Designing a minibinder against a bacterial proteic killer suppression protein

The target is a proteic killer suppression protein from bacteria, with this sequence: MGCMIQSFRCKSTQAMFEGECPQRFSAIQAVAERKLAQLEAAQTLDFLRSPPGNRLEKLAGDREGQWSIRINAQWRICFTWSDLDPADVEIVDYH

The starting design is a minibinder of 63 residues: DLALYIRLYIAYRNAKTADEMIAAVKKHGATKKDVKLFVKEMIEDGYEGNKKFQAFIKQFKNQ

The site has two neighbouring parts. A target helix presents Glu33, the positively charged Arg34 and Lys35, and then Ala37, Gln38 and Ala41. Beside it lies a less polar stretch containing Phe47, Ser50, Pro51, Pro52 and Gly53. The binder's first helix meets this surface through Leu2, Tyr5, Ile6, Tyr9 and Arg13. Its third helix brings the acidic Glu41, Glu44 and Asp45 up to the positive charges, and the following loop contributes Tyr47.

All the structures and binding effects here are inferred by computation, not observed in experiments. We compare each mutant with the reference, the best design so far, which at first is the starting design.

1. We begin with Arg13Lys, in the binder's first helix. The arginine rests against target Phe47 and hydrogen-bonds to its backbone. The replacement is predicted to be deleterious, so we keep the arginine. Lysine makes the same kinds of contact with Phe47, while binder Ile10 comes against that ring and binder Ile6 loses target Ala41. These small shifts do not clearly explain the result, though arginine's flat end may suit an aromatic neighbour better than lysine's flexible tip.

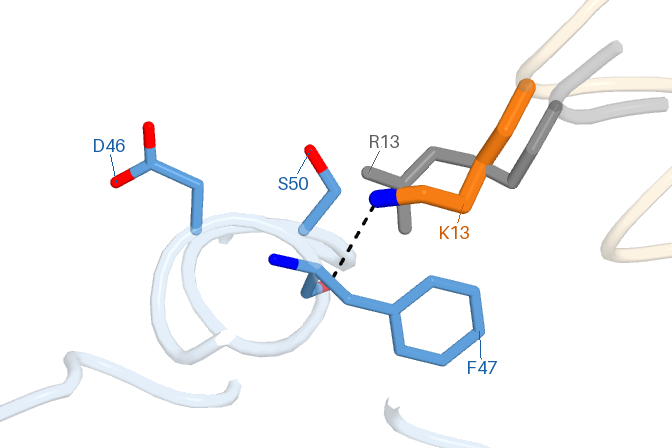
Arg13Lys is shown with the old side chain in gray, the new one in orange, and target Asp46, Phe47 and Ser50 in blue. Dashes in these pictures mark polar contacts in a single prediction; only those that persist from model to model count as bonds in the text.

2. One turn back along that helix comes Ile10Met, where the isoleucine only grazes target Ala41. This mutant is predicted to be neutral, and the reference stands. Methionine reaches target Phe47, but any benefit may be offset by the cost of holding a flexible side chain still. An added contact does not necessarily make a better design.

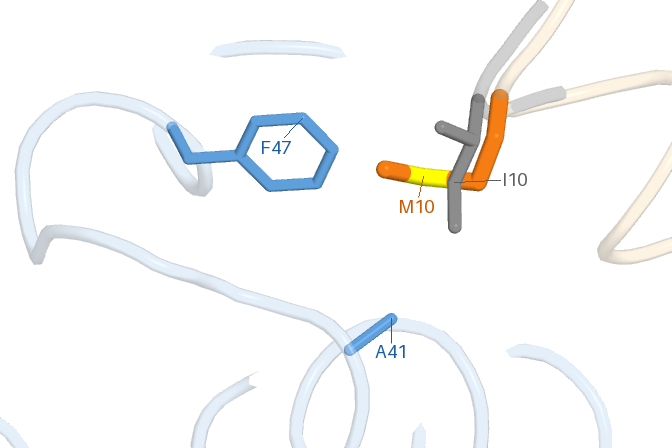
Ile10Met is shown beside target Ala41 and Phe47.

3. Now take Asp45Tyr, in the third helix. The aspartate forms salt bridges with target Arg34 and Lys35, lies against Pro51, and shares a backbone-to-backbone hydrogen bond with Gly53. The change is predicted to be strongly deleterious and is dropped. The mutant cannot be placed reliably on the target, so we have no new contacts to read. Plausibly, a large neutral ring both removes the charge pairing and crowds a close approach between the chains.

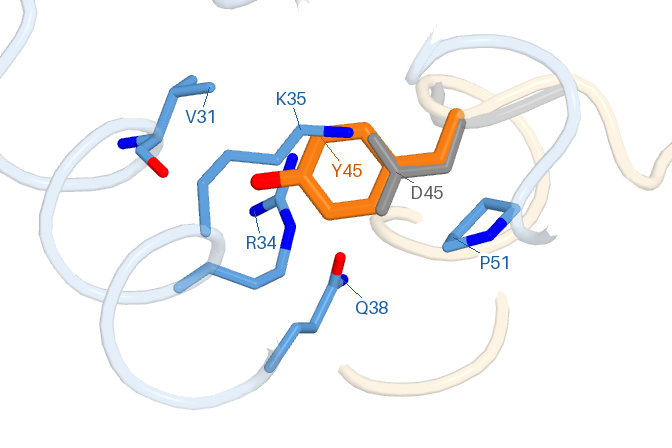
Asp45Tyr is laid onto the reference's pose, near target Arg34, Lys35, Gln38 and Pro51.

4. Tyr5Asp returns us to the first helix, where the tyrosine leans on target Arg34 and hydrogen-bonds to Gln38. It is predicted to be strongly deleterious, and Tyr5 stays. No dependable bound structure emerges. An acid near an arginine may look attractive, but aspartate probably cannot supply the ring's packing surface or its reach toward Gln38.

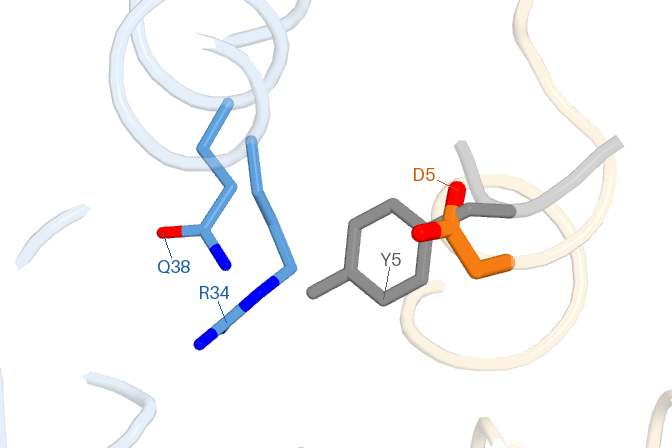
Tyr5Asp is shown with target Arg34 and Gln38.

5. In the loop after the third helix we try Gly46Ile. The glycine makes only glancing contact with target Pro52. Isoleucine is predicted to be strongly deleterious, so the glycine remains. The binder's position on the target becomes uncertain. One possible reason is that a side chain branching right beside the backbone prevents the turn this loop needs.

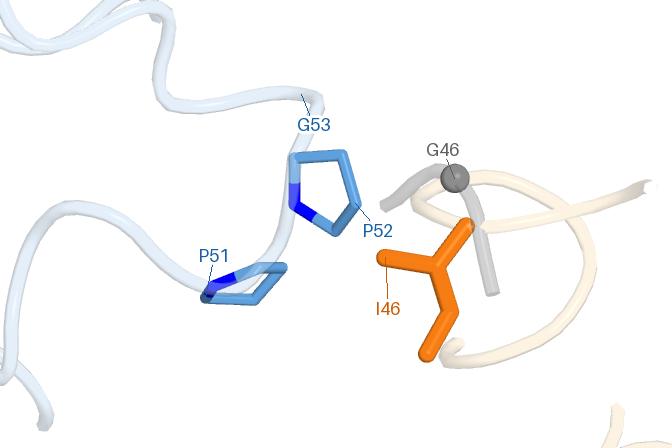
Gly46Ile is superimposed on the reference's pose, beside target Pro51, Pro52 and Gly53.

6. Asp45Gln changes the binder aspartate that pairs with target Arg34 and Lys35 and meets Pro51 and Gly53. This too is predicted to be strongly deleterious, leaving the reference unchanged. Again the modelled complex is too uncertain to interpret. Glutamine can form hydrogen bonds but is longer and uncharged, which suggests that polarity alone is not enough here.

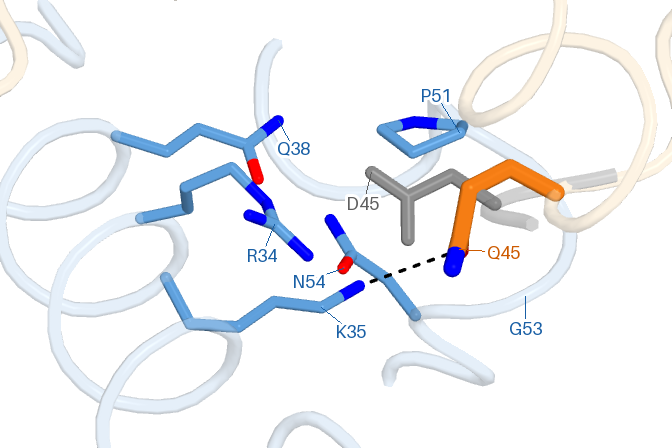
Asp45Gln is shown among target Arg34, Lys35, Gln38, Pro51 and Gly53.

7. Next is Tyr47Trp, at a binder loop residue that sits against target Pro51 and Pro52. The replacement is predicted to be strongly beneficial, and this mutant becomes the reference. Tryptophan lies against target Ser50 and Pro51, and binder Ile10 now meets Ala41 and Phe47. Meanwhile, binder Tyr9 loses its Pro51 contact and its hydrogen bond to the Ser50 backbone, and binder Asp45 loses its salt bridge to Lys35. Aromatic faces pack well on proline, so the broader ring may seat the binder well enough to outweigh those losses.

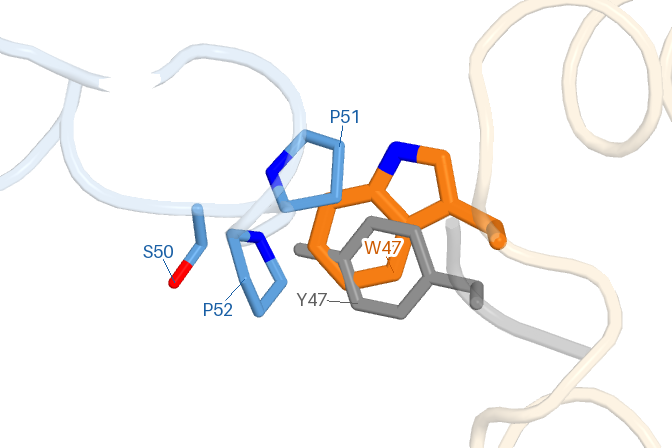
Tyr47Trp is shown against target Ser50, Pro51 and Pro52.

8. With Trp47 in place, we try Glu44Tyr in the third helix, where the glutamate forms a salt bridge with target Arg34. The mutant is predicted to be strongly deleterious and is set aside. The tyrosine touches target Val31 and hydrogen-bonds to the backbone of Ile71. Binder Asp45 gains interactions with Lys35, Gln38 and the Gly53 backbone, while binder Ile10 parts from Phe47. Losing that packing along with the Arg34 salt bridge may matter in this background, but the contacts do not account for so large a penalty.

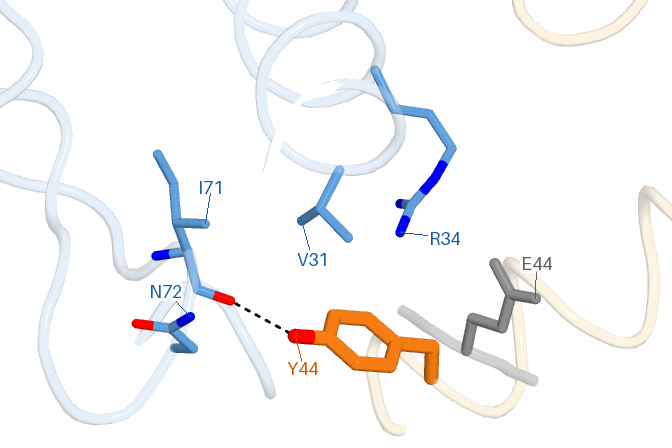
Glu44Tyr is shown with target Val31, Arg34, Ile71 and Asn72.

9. Arg13Tyr revisits the binder arginine that rests on target Phe47 and bonds to its backbone. Tyrosine is predicted to be beneficial, and it joins Trp47 in the reference. It gives up the backbone bond, but packs against target Phe47 and Ser50 and hydrogen-bonds to Asp46. Binder Tyr9 trades target Gln38 for Pro51, binder Asp45 picks up Lys35 and Gln38, and binder Ile10 leaves Ala41. A rigid ring with a polar tip seems well matched to an aromatic patch with an acid at its edge.

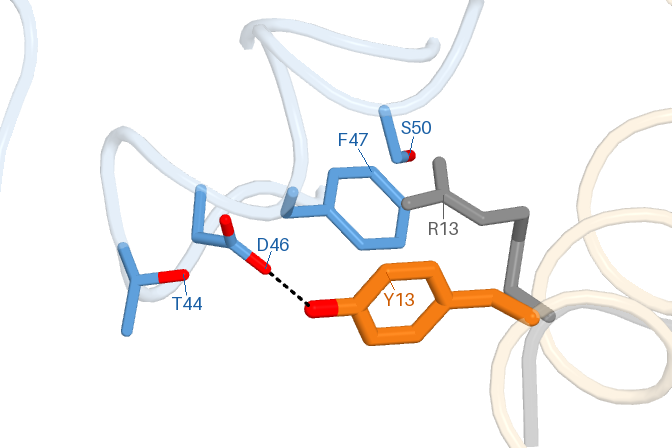
Arg13Tyr is shown beside target Thr44, Asp46, Phe47 and Ser50.

10. Back in the loop, Gly46Met replaces a glycine that now just brushes target Pro52 and Gly53. The effect is predicted to be neutral, so we retain glycine. Methionine makes fuller contact with both target residues, to no net advantage. Apparently there is room for a side chain here, and methionine, unlike isoleucine, has no branch near the backbone.

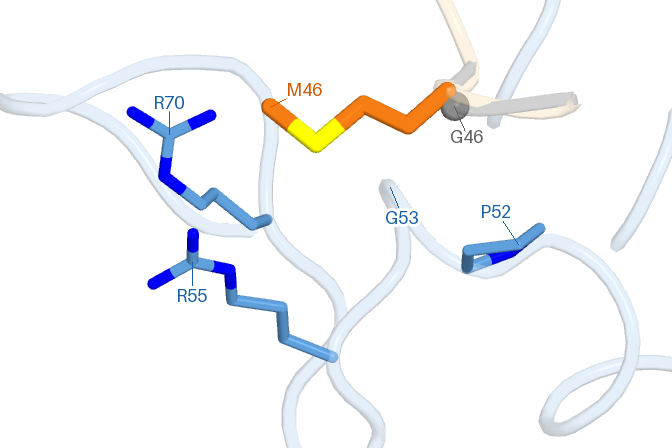
Gly46Met is shown with target Pro52, Gly53, Arg55 and Arg70.

11. Consider Tyr13Val, at the binder tyrosine that bonds to target Asp46 and covers Phe47 and Ser50. It is predicted to be strongly deleterious, and Tyr13 is kept. Valine makes no consistent contact with the target, and binder Asp45 loses its packing against Pro51. Valine is probably too short to span the gap, so its hydrophobic surface goes unused.

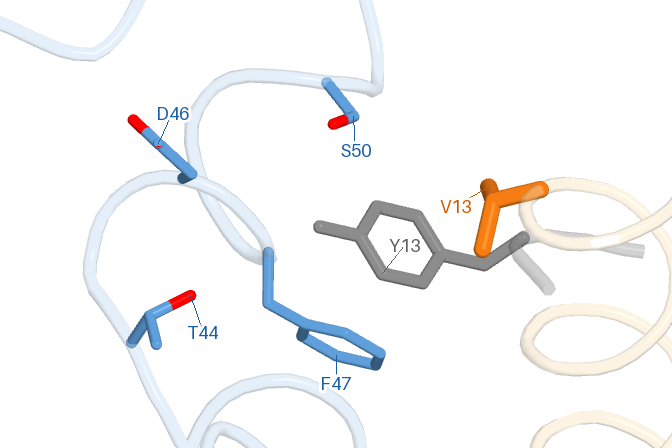
Tyr13Val is shown facing target Thr44, Asp46, Phe47 and Ser50.

12. Ile6Tyr alters a first-helix residue that nestles against target Ala37, Gln38 and Ala41. This replacement is predicted to be strongly deleterious, so isoleucine stays. The computation finds no convincing arrangement of the two chains. The small alanines let the helices approach closely, and a tyrosine ring probably wedges them apart.

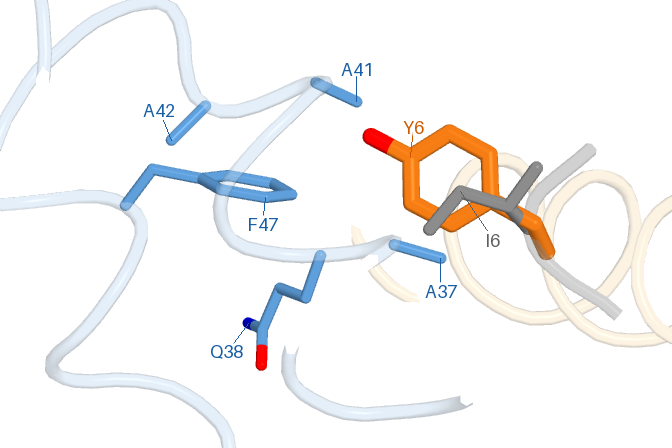
Ile6Tyr is shown with target Ala37, Gln38, Ala41, Ala42 and Phe47.

13. With Gly46Val we return to the binder glycine that skims target Pro52 and Gly53. Valine is predicted to be strongly deleterious and is not carried forward. Its complex is too uncertain to yield contacts. Valine is smaller than the tolerated methionine, so size alone is an unlikely cause. Like isoleucine, it branches at the beta carbon, which supports the idea of strain in the loop backbone.

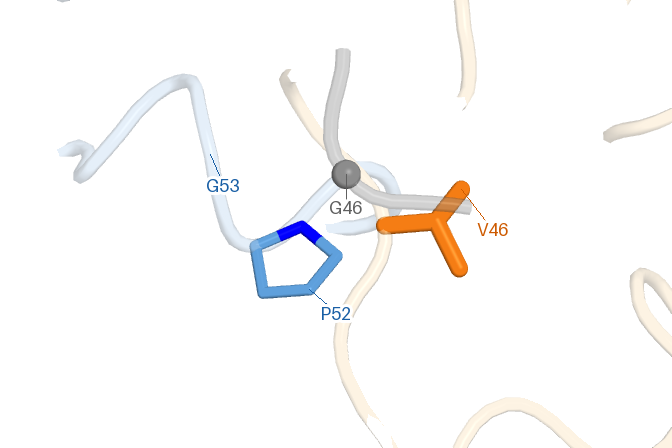
Gly46Val is shown next to target Pro52 and Gly53.

14. Asp45Asn swaps an acid for an amide of nearly the same shape. In the reference, this aspartate pairs with target Lys35, hydrogen-bonds to Gln38, touches Pro51 and makes a backbone bond with Gly53. The mutant is predicted to be strongly deleterious, and we keep Asp45. There is no trustworthy bound arrangement to inspect. Because size hardly changes, the negative charge is the likeliest thing that asparagine, glutamine and tyrosine all fail to supply.

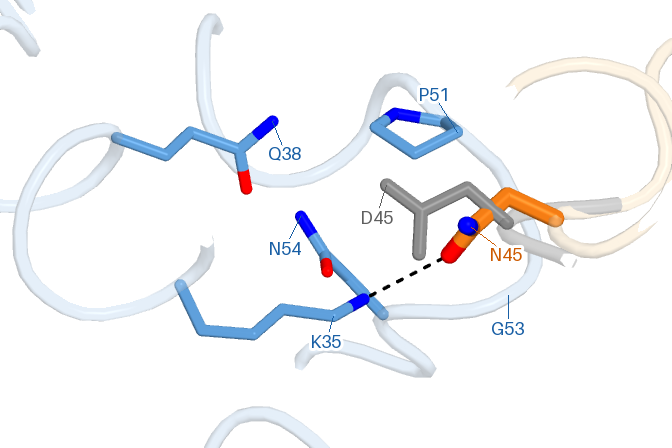
Asp45Asn is shown among target Lys35, Gln38, Pro51, Gly53 and Asn54.

15. Tyr5Glu replaces the binder ring that lies along target Arg34 and bonds to Gln38. It is predicted to be deleterious, and the reference holds. Glutamate finds no lasting partner on the target, and binder Leu2 comes away from Glu33, Arg34 and Ala37. Together with the aspartate result, this suggests that the ring helps hold down the start of the first helix in a way an acid cannot.

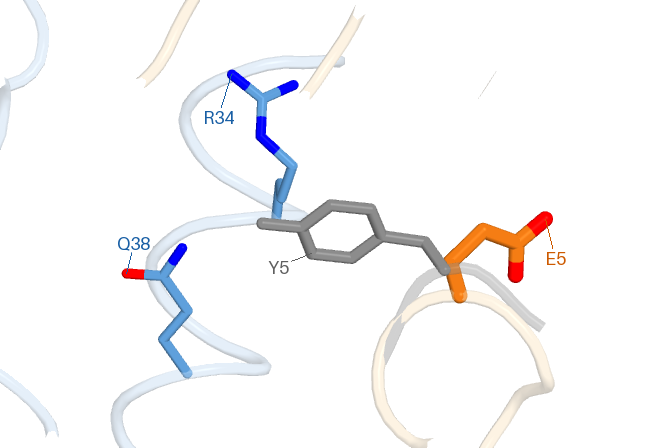
Tyr5Glu is shown beside target Arg34 and Gln38.

16. Glu44Tyr comes up again, now in a reference carrying both Tyr13 and Trp47. The glutamate still forms its salt bridge with target Arg34. This time the replacement is predicted to be beneficial, and it is kept. As before, the tyrosine meets target Val31 and hydrogen-bonds to the Ile71 backbone, but now no contacts shift elsewhere. The two backgrounds differ only at binder position 13. Perhaps Tyr13 steadies the first helix so that the new contacts come without disturbance, although the contacts alone cannot establish why the outcome reverses.

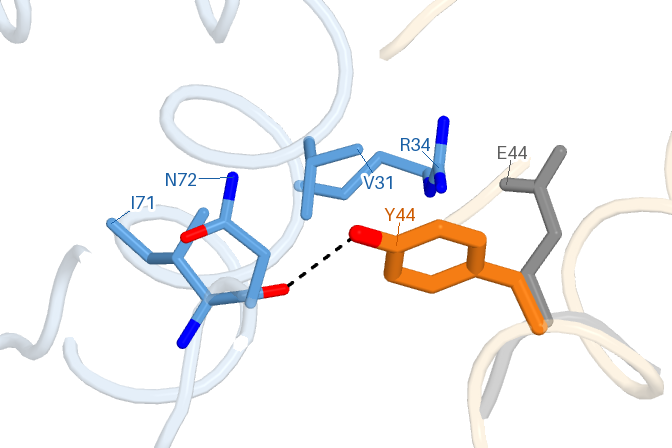
Glu44Tyr is shown near target Val31, Arg34, Ile71 and Asn72.

The best design overall is Arg13Tyr/Glu44Tyr/Tyr47Trp, a combination predicted to be strongly beneficial relative to the start, with a confidently modelled interface. Its sequence is: DLALYIRLYIAYYNAKTADEMIAAVKKHGATKKDVKLFVKEMIYDGWEGNKKFQAFIKQFKNQ

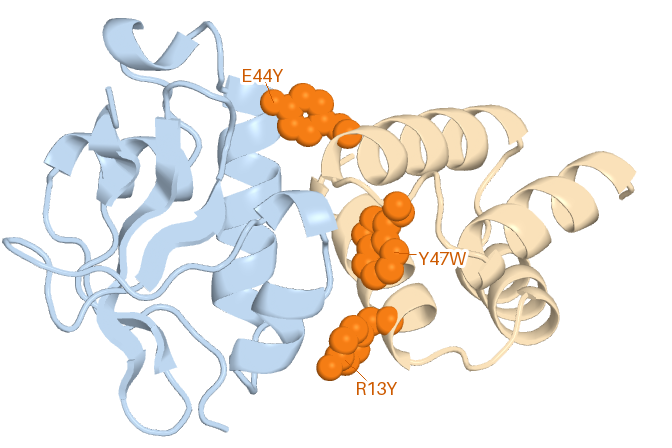
The whole final complex shows the target in pale blue and the binder in pale orange, with side chains that differ from the start as orange spheres.

So what does this target want from a binder? The predictions favor aromatic side chains over its less polar stretch: tryptophan at binder position 47 against target Ser50, Pro51 and Pro52, and tyrosine at 13 reaching Asp46, Phe47 and Ser50. Binder Tyr9 and Ile10 also contact Phe47. Along the target helix, the predictions favor keeping binder Tyr5 against Arg34 and Gln38, and the compact Ile6 against the alanines. Binder Leu2 and Glu41 also meet this helix, but they, like Tyr9, are untested by replacement.

At binder position 45 the preference is for a short, negatively charged aspartate facing target Lys35 and Gln38. Tyrosine at binder position 44 extends the interface to target Val31 and Ile71, but is favored only in the background containing Tyr13, so a replacement has to be judged in its context.

On the binder, the predictions argue against acids at position 5, a bulky ring at 6, lysine or valine at 13, uncharged substitutes at 45, and beta-branched residues at 46, where glycine serves and methionine is tolerated.